Interviewer: The target is a GFA family protein from Rhodospirillales, possibly just one domain of it.

Target sequence: MPSAADDPPGYPEVTGHCLCRKVRYRATAAPIWVAYCHCPSCRRATGSVIAPYAGYRPQDLVFEGEAPVRYASSPDAIRQFCGTCGTPISYESPRWPDQIHLLLGSAEHLEDLKPQGHAYCEYQVPWFEVADNLPRGHGSP

Starting binder sequence: GEEEEEEKYMRRILELMEEAAELGELEEAMFMFFMYMRGGLSMKEAARQLENFVKWARKAKAKKQ

Structure prediction before any mutation:
Amino acid sequence: MPSAADDPPGYPEVTGHCLCRKVRYRATAAPIWVAYCHCPSCRRATGSVIAPYAGYRPQDLVFEGEAPVRYASSPDAIRQFCGTCGTPISYESPRWPDQIHLLLGSAEHLEDLKPQGHAYCEYQVPWFEVADNLPRGHGSP
Amino acid sequence: GEEEEEEKYMRRILELMEEAAELGELEEAMFMFFMYMRGGLSMKEAARQLENFVKWARKAKAKKQ
């Protein structure tokens, strides 16, 4: 009989696009992790009080169509967005040199990309709650 | 075997957690490891990702000195 350790939960492969569809992407493997971020930089970059991300190895996320615009939001942070419609797409940092963090709002069919936890909860907006029992962690840039 | 190799990477992860603690980053390292395991990463891949984080944390602490 197979053990529970032989069947870890996995995430589906995804596709996505910006609002105007000029920036498109597909994942060629499951993400490393999926989590919510509550930090102020992510709020400003997305216009939302919470930002769900999926972490990928860069080789597992293929951009198609127009290249997204790259913005150095700090010495250690690059954010990508559609230059035509402004849809925020991804975040990168030397803090995670083998990762690109994809914003889930642009992903299609994301119902099975359930977050596993919350990061930067010290910055959580106090009137905004997410009803779950997931782990809550700290972190600051 | 593969069980012995997984045990080796688990010991490596514990060493990285000790170093993260010395750098004041234990809470984030533990959170990352928990997220990696829930995401289905192997112990080898989780250790690699944590090693990258600790390397970054060492550089960040050295810059403050």
């Amino acid at each position: 009989m197979p053990s529970a350790a032989d069947d870890p939960p996995g995430y589906p492969e995804v596709t996505g696009h910006c609002l105007c569809r000029k920036v498109r992407y597909r994942a060629t493997a499951a993400p490393i992790w999926v989590a919510y971020c509550h930090c102020p930089s992510c709020r400003r970059a997305t216009g939302s009080v919470i930002a769900p991300y999926a972490g990928y190895r860069p080789q597992d996320l293929v951009f198609e169509g127009e290249a997204p615009v790259r913005y150095a939001s700090s010495p250690d942070a690059i954010r990508q967005f559609c230059g035509t419609c402004g849809t925020p797409i991804s975040y990168e940092s030397p803090r995670w040199p083998d990762q690109i963090h994809l914003l889930l709002g642009s992903a299609e069919h994301l119902e099975d990309l359930k977050p596993q936890g919350h990061a930067y909860c010290e910055y959580q907006v106090p009137w905004f709650e997410v009803a779950d029992n997931l782990p809550r962690g700290h972190g600051s840039p | 075997g593969e069980e012995e190799e997984e045990e080796k990477y688990m010991r490596r992860i514990l060493e990285l957690m000790e170093e993260a603690a010395e750098l004041g980053e234990l809470e984030e390292a533990m959170f990352m490891f928990f997220m990696y395991m829930r995401g289905g990463l192997s112990m080898k891949e989780a250790a690699r990702q944590l090693e990258n984080f600790v390397k970054w944390a060492r550089k960040a602490k050295a810059k403050k000195q």

Where does this 65-residue minibinder sit?

Designer: Its second and third helices face a site made mostly of loops: target I32 and W33 on a strand, the stretch from P94 to Q99, and the segments around Q116 and P135. All structures and outcomes here are computed, not measured, so the binding effects may be mistaken.

Interviewer: Each variant is compared with the reference, the best design so far. What do the binder substitutions L41→T and W56→Y do?

Designer: Predicted binding is essentially unchanged, so neither is kept. In the binder's loop, T41 touches target I32 as leucine does and adds a hydrogen bond to its backbone. On helix 3, Y56 retains tryptophan's contact with target R95 and also reaches P94.

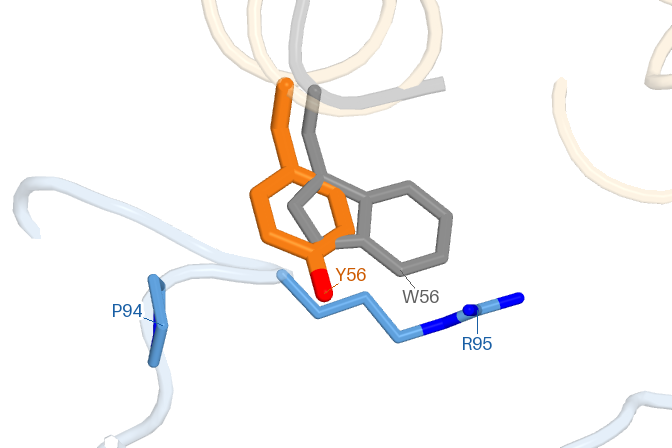
W56→Y beside target P94 and R95, with the old side chain gray, the new one orange and the target's residues blue. Dashes in these pictures mark polar contacts in a single prediction; the text goes by what most predictions agree on, which may be fewer bonds.

Interviewer: And G39→N, F53→Y and W56→Y?

Designer: Computed binding stays about level. Where glycine hardly meets the target, N39 on helix 2 hydrogen-bonds to target Q116 and the I32 backbone. Y53 adds a hydrogen bond to target R95. However, binder E28 loses its salt bridge to R95, and binder Y36 its contacts with target W33 and Q99, perhaps cancelling the gains.

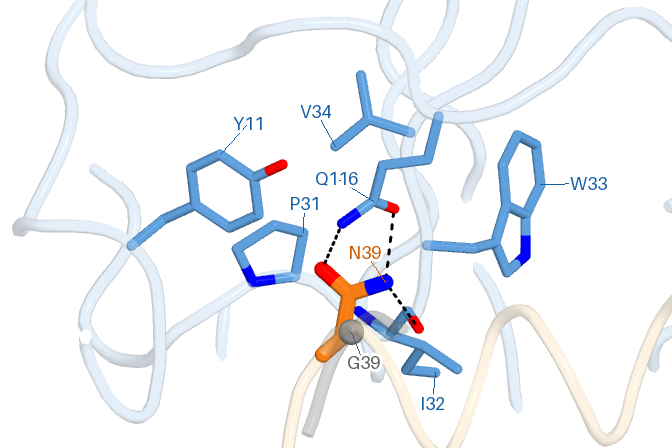
G39→N near target P31, I32, W33 and Q116.

Interviewer: What about E28→K, E45→M and R48→I?

Designer: They are expected to hurt, and the variant has no reliable placement on the target. In the reference, binder E28 pairs with target R95, and binder R48 with target D98, while E45 only grazes the target. Removing both salt bridges and putting a positive lysine near R95 is a plausible cause.

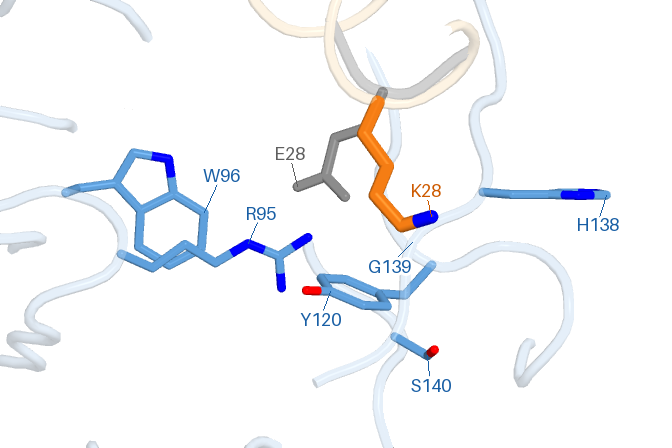
E28→K near target R95, with the variant laid onto the reference's pose.

Interviewer: F31→V with G39→K?

Designer: Predicted binding is reduced, and the pose is uncertain. Binder F31, on helix 2, lies against target H118, A119, P135 and G137. Valine probably cannot span that patch, though a long lysine replacing glycine could also interfere.

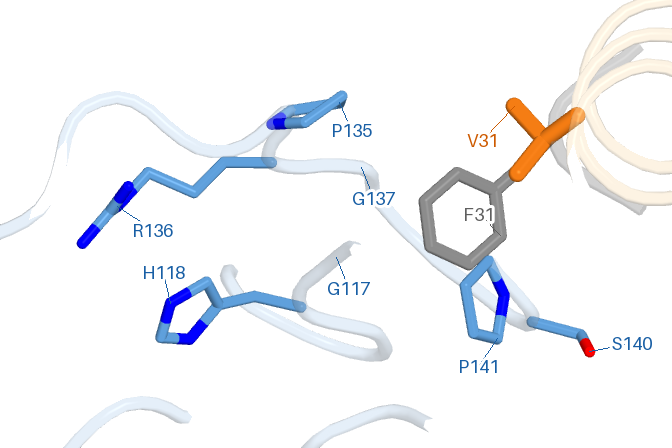
F31→V near target H118, P135 and G137.

Interviewer: How do M32→T and M35→A fare?

Designer: Computed binding goes down, with no dependable pose. Binder M32 only brushes target W96, but M35 rests on target W33, Q116 and G117. Alanine would leave much of that space empty, and threonine is less suited to a helix than methionine.

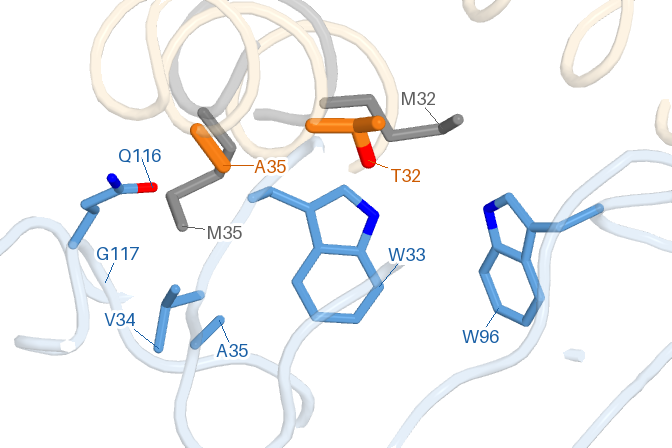
M35→A and M32→T near target W33, W96, Q116 and G117.

Interviewer: What happens with E27→A, M35→H and L41→D?

Designer: The modelled interface deteriorates, and the binder's position is unclear. Binder E27 has little contact to lose. The other substitutions put polar groups where nonpolar side chains cover target W33 and I32, and shielding those groups from water may be costly.

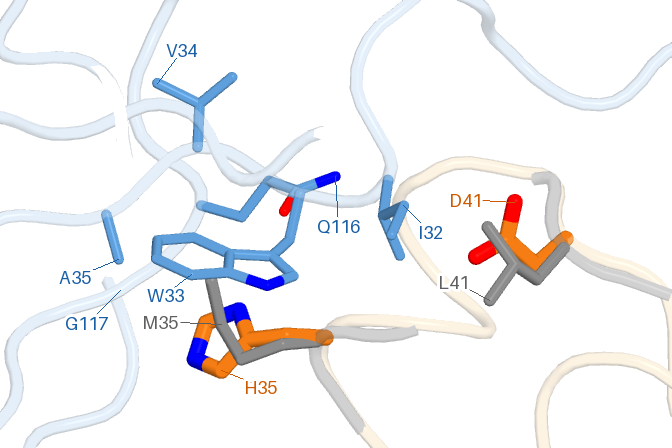
M35→H and L41→D near target I32, W33 and Q116, with the variant laid onto the reference's pose.

Interviewer: And F31→S with L41→M?

Designer: This pair is predicted to weaken binding and gives no trustworthy pose. Methionine preserves the greasy character of the leucine beside target I32. Serine removes the whole ring lying against target P135, making it the likelier cause.

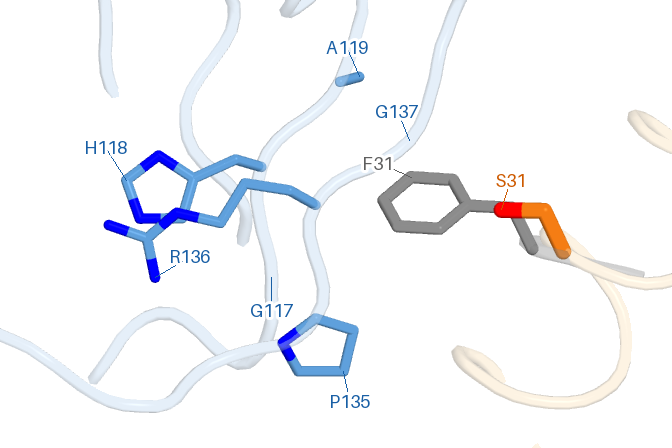
F31→S near target H118, A119, P135 and G137.

Interviewer: What of E28→G, M32→F and Q49→F?

Designer: Predicted binding is reduced, and the arrangement is in doubt. Glycine gives up the salt bridge to target R95 and may loosen helix 2. Binder F49 cannot reproduce glutamine's hydrogen bond to target Q99, and either new ring could crowd the interface.

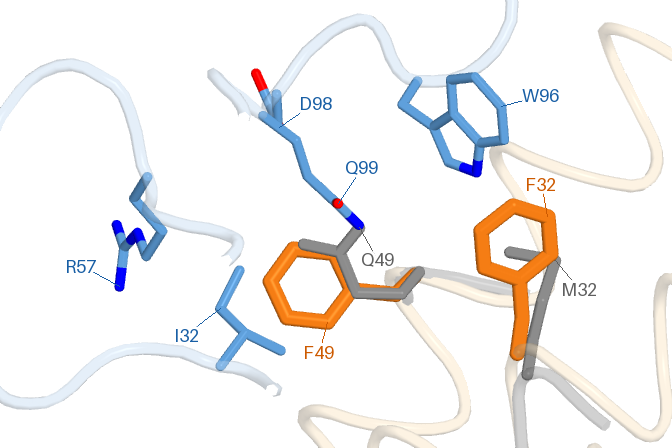
Q49→F and M32→F near target W96 and Q99, with the variant laid onto the reference's pose.

Interviewer: Suppose L41→M comes with W56→Y.

Designer: Computed binding holds roughly steady. Binder M41 takes over leucine's contact with target I32, and Y56 touches target P94 and R95, while some packing on target D98 and Q99 is lost. Methionine's being tolerated here adds to the suspicion of F31→S.

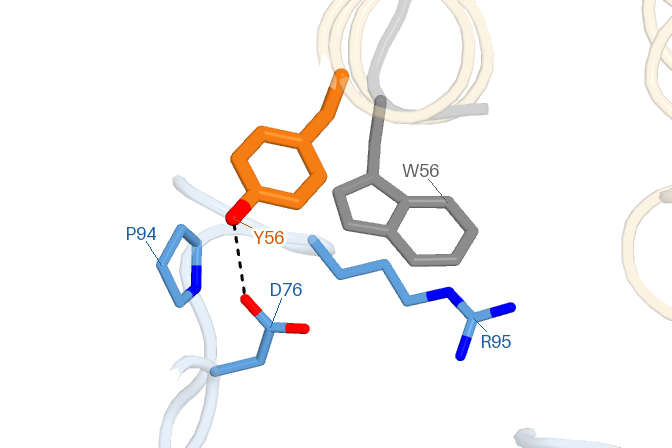
W56→Y near target D76, P94 and R95.

Interviewer: K8→R and G39→Q?

Designer: The modelled interface is about as good as before. Position 8, on binder helix 1, has no lasting target contact either way. Binder Q39 fills space against target P31, I32 and W33 and hydrogen-bonds to Q116, but contacts with target D98 and Q99 fall away. The starting design remains the reference.

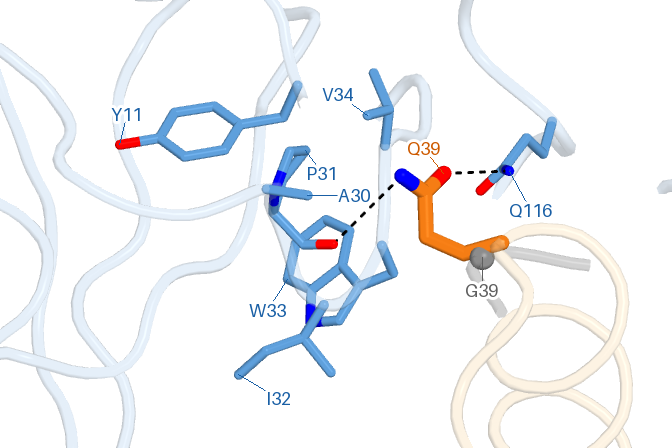
G39→Q near target P31, I32, W33 and Q116.

Interviewer: How about E27→M, F34→H and Y36→L?

Designer: Computed binding goes down, and no pose is convincing. Binder E27 is peripheral, but F34 leans on target P135, and Y36 covers target I32 and W33 while hydrogen-bonding to Q99. Histidine is more polar than phenylalanine, and leucine lacks tyrosine's ring and hydroxyl, so either could contribute.

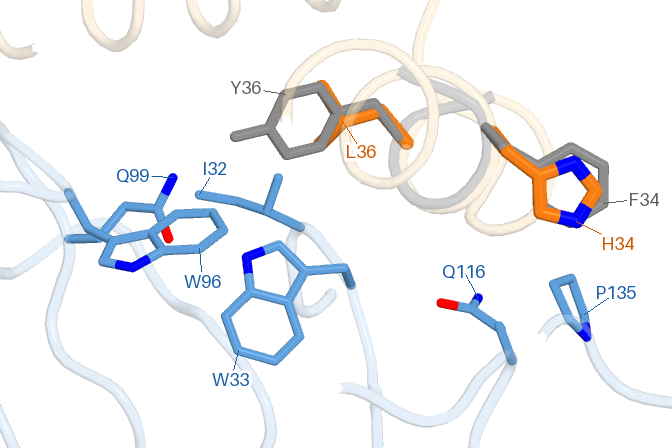
Y36→L and F34→H near target I32, W33, Q99 and P135.

Interviewer: And E28→Y with M35→Y?

Designer: They are expected to hurt, leaving the binder without a clear placement. The salt bridge to target R95 is forfeited, and a broad, rigid ring may not fit where flexible methionine lies between target W33 and Q116.

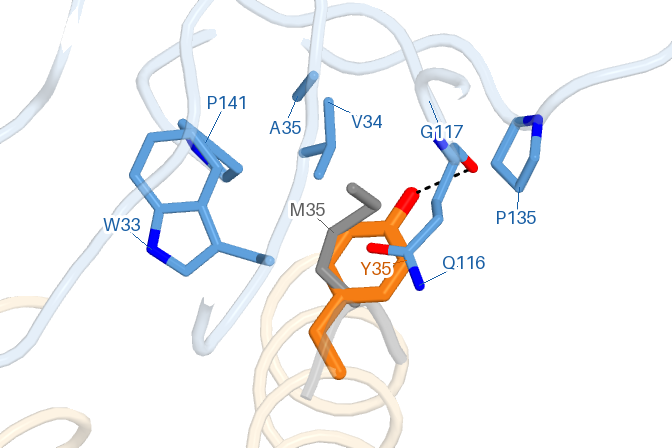
M35→Y near target W33, Q116 and G117.

Interviewer: What do G39→N, L41→T and W56→Y do together?

Designer: Predicted binding is greatly improved, and this variant becomes the reference. In place of glycine's marginal contact, binder N39 hydrogen-bonds to the backbone of target P31 and I32 and touches I32 and W33. T41 exchanges leucine's packing for another bond to the I32 backbone. Y56 meets target P94 and R95, and binder R38 now bonds to the target Q116 backbone.

L41→T and W56→Y make little difference by themselves, so adding N39 is decisive in this setting. Yet N39 brings no overall gain alongside Y53, Y56 and the original L41. I infer that N39 and T41 may cooperate, their short polar side chains satisfying neighbouring target backbone groups.

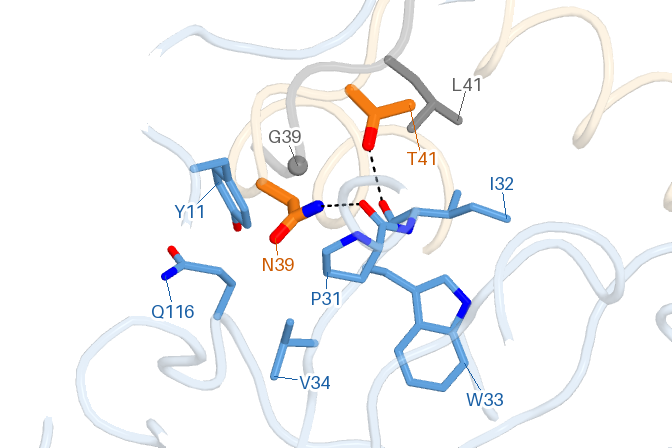
G39→N and L41→T near target P31, I32 and W33.

Interviewer: From there, what about K8→E, R38→A and T41→L?

Designer: The modelled interface deteriorates sharply. Binder position 8 still has no steady contact. Alanine loses R38's packing on target Q116 and P135 and its side-chain hydrogen bonds, leaving a bond from the binder's backbone to Q116. Leucine touches target I32 but cannot bond to its backbone as threonine does. Both losses probably matter, though this variant cannot separate them.

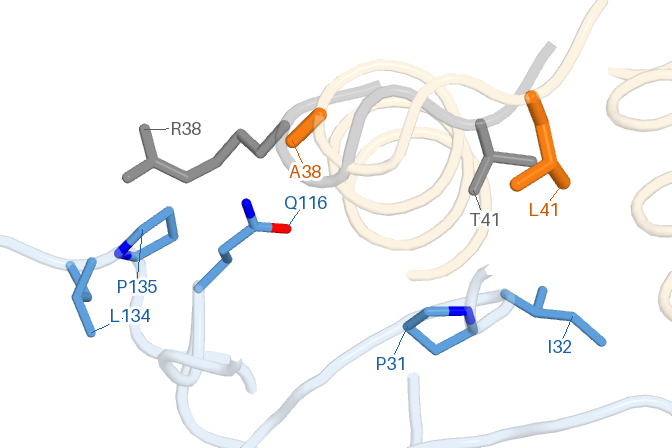
R38→A and T41→L near target I32, Q116 and P135.

Interviewer: F34→L and M35→I?

Designer: The modelled interface improves, and both substitutions are carried into a new reference. Binder L34 keeps phenylalanine's contact with target P135. Like methionine, I35 touches target Q116 and P141, but it trades G117 for P135. Compact, branched side chains may fit these prolines more snugly, although neither substitution can be credited alone.

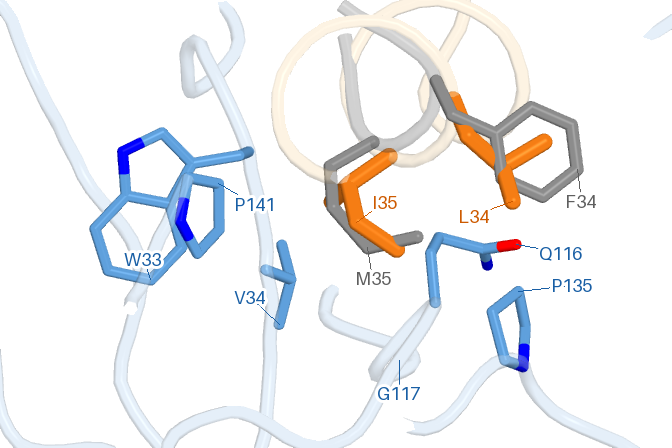
M35→I and F34→L near target Q116, P135 and P141.

Interviewer: What about Y36→R, F53→I and Y56→D?

Designer: Computed binding goes down steeply, with no credible pose. In the reference, binder Y36 lies against target I32, W33 and P141, while F53 and Y56 lie against target R95. All three rings disappear, and their smaller or charged replacements probably cover these surfaces poorly.

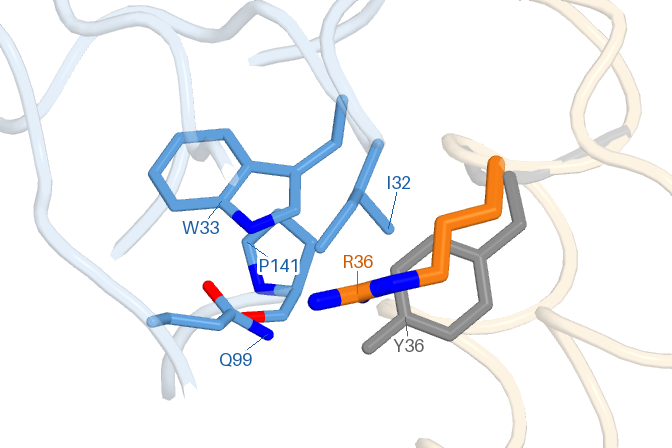
Y36→R near target I32, W33 and P141, with the variant laid onto the reference's pose.

Interviewer: And E45→D with Y56→E?

Designer: Predicted binding is much reduced. The shorter aspartate loses binder E45's contact with target I32. Binder E56 touches target R95 and P97, but shows no salt bridge despite the opposite charge. An aromatic face may suit this arginine better at that position.

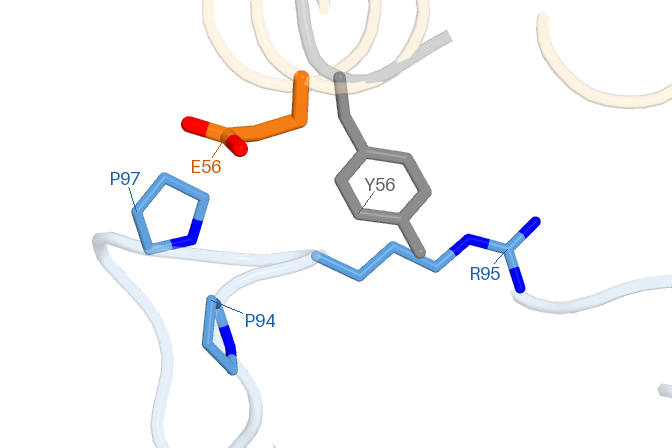
Y56→E near target P94, R95 and P97.

Interviewer: How does E45→Y with Q49→D turn out?

Designer: It is predicted to weaken binding substantially. Binder Y45 leaves target I32 and hydrogen-bonds to target R57. D49 keeps glutamine's bond to target Q99 but loses its packing on I32 and Q99, and binder R48 loses its salt bridge to target D98. These losses apparently outweigh the new contacts.

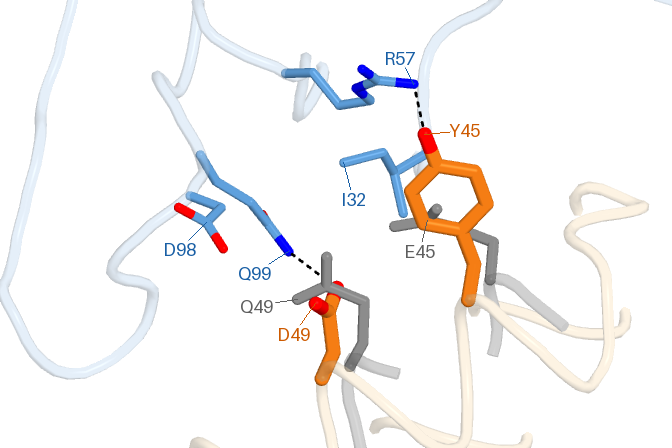
Q49→D and E45→Y near target I32, R57, D98 and Q99.

Interviewer: And F31→L with Y36→A?

Designer: The modelled interface deteriorates greatly, and the pose becomes unreliable. In the reference, binder F31 spreads across target A119, P135, R136, G137 and S140, and Y36 covers target I32, W33 and P141. Shrinking both probably removes too much contact.

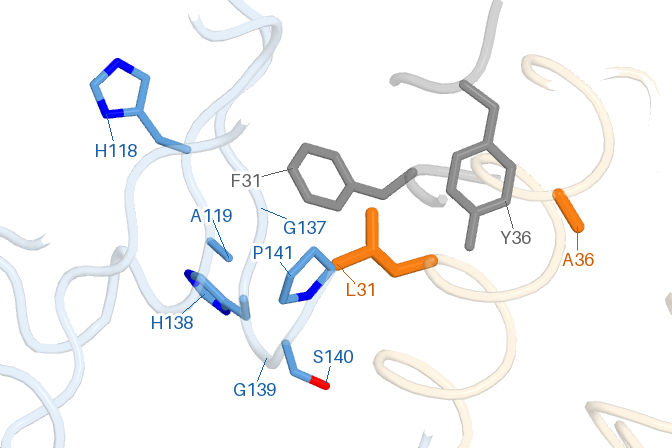
F31→L and Y36→A near target A119, G137, S140 and P141.

Interviewer: Which design is best overall?

Designer: The one carrying F34→L, M35→I, G39→N, L41→T and W56→Y. Its predicted binding is far better than the start's, and its interface is modelled with confidence.

Final binder sequence: GEEEEEEKYMRRILELMEEAAELGELEEAMFMFLIYMRNGTSMKEAARQLENFVKYARKAKAKKQ

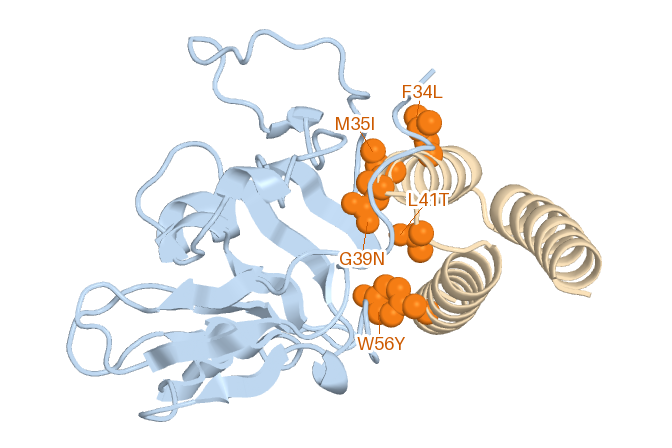
The whole final complex, with the target pale blue, the binder pale orange and the side chains that differ from the start as orange spheres.

Interviewer: What does this target want from a binder?

Designer: The predictions favor aromatic rings at binder 31 and 36, against the target's P135 loop and I32–W33 strand, with branched nonpolar residues at 34 and 35 beside P135. They favor short hydrogen-bonding side chains together at 39 and 41, facing the target backbone at P31 and I32, and arginine at 38 reaching target Q116. Around target R95, the preferred binder residues are glutamate at 28 and aromatics at 53 and 56. Binder E45 and Q49 have the length to reach target I32, while R48 pairs with target D98.

The predictions argue against shrinking the rings at 31 and 36, placing alanine or a ring at 35, breaking the salt bridges, or putting acids at 49 and 56. Because those substitutions come in groups, each individual warning remains an inference.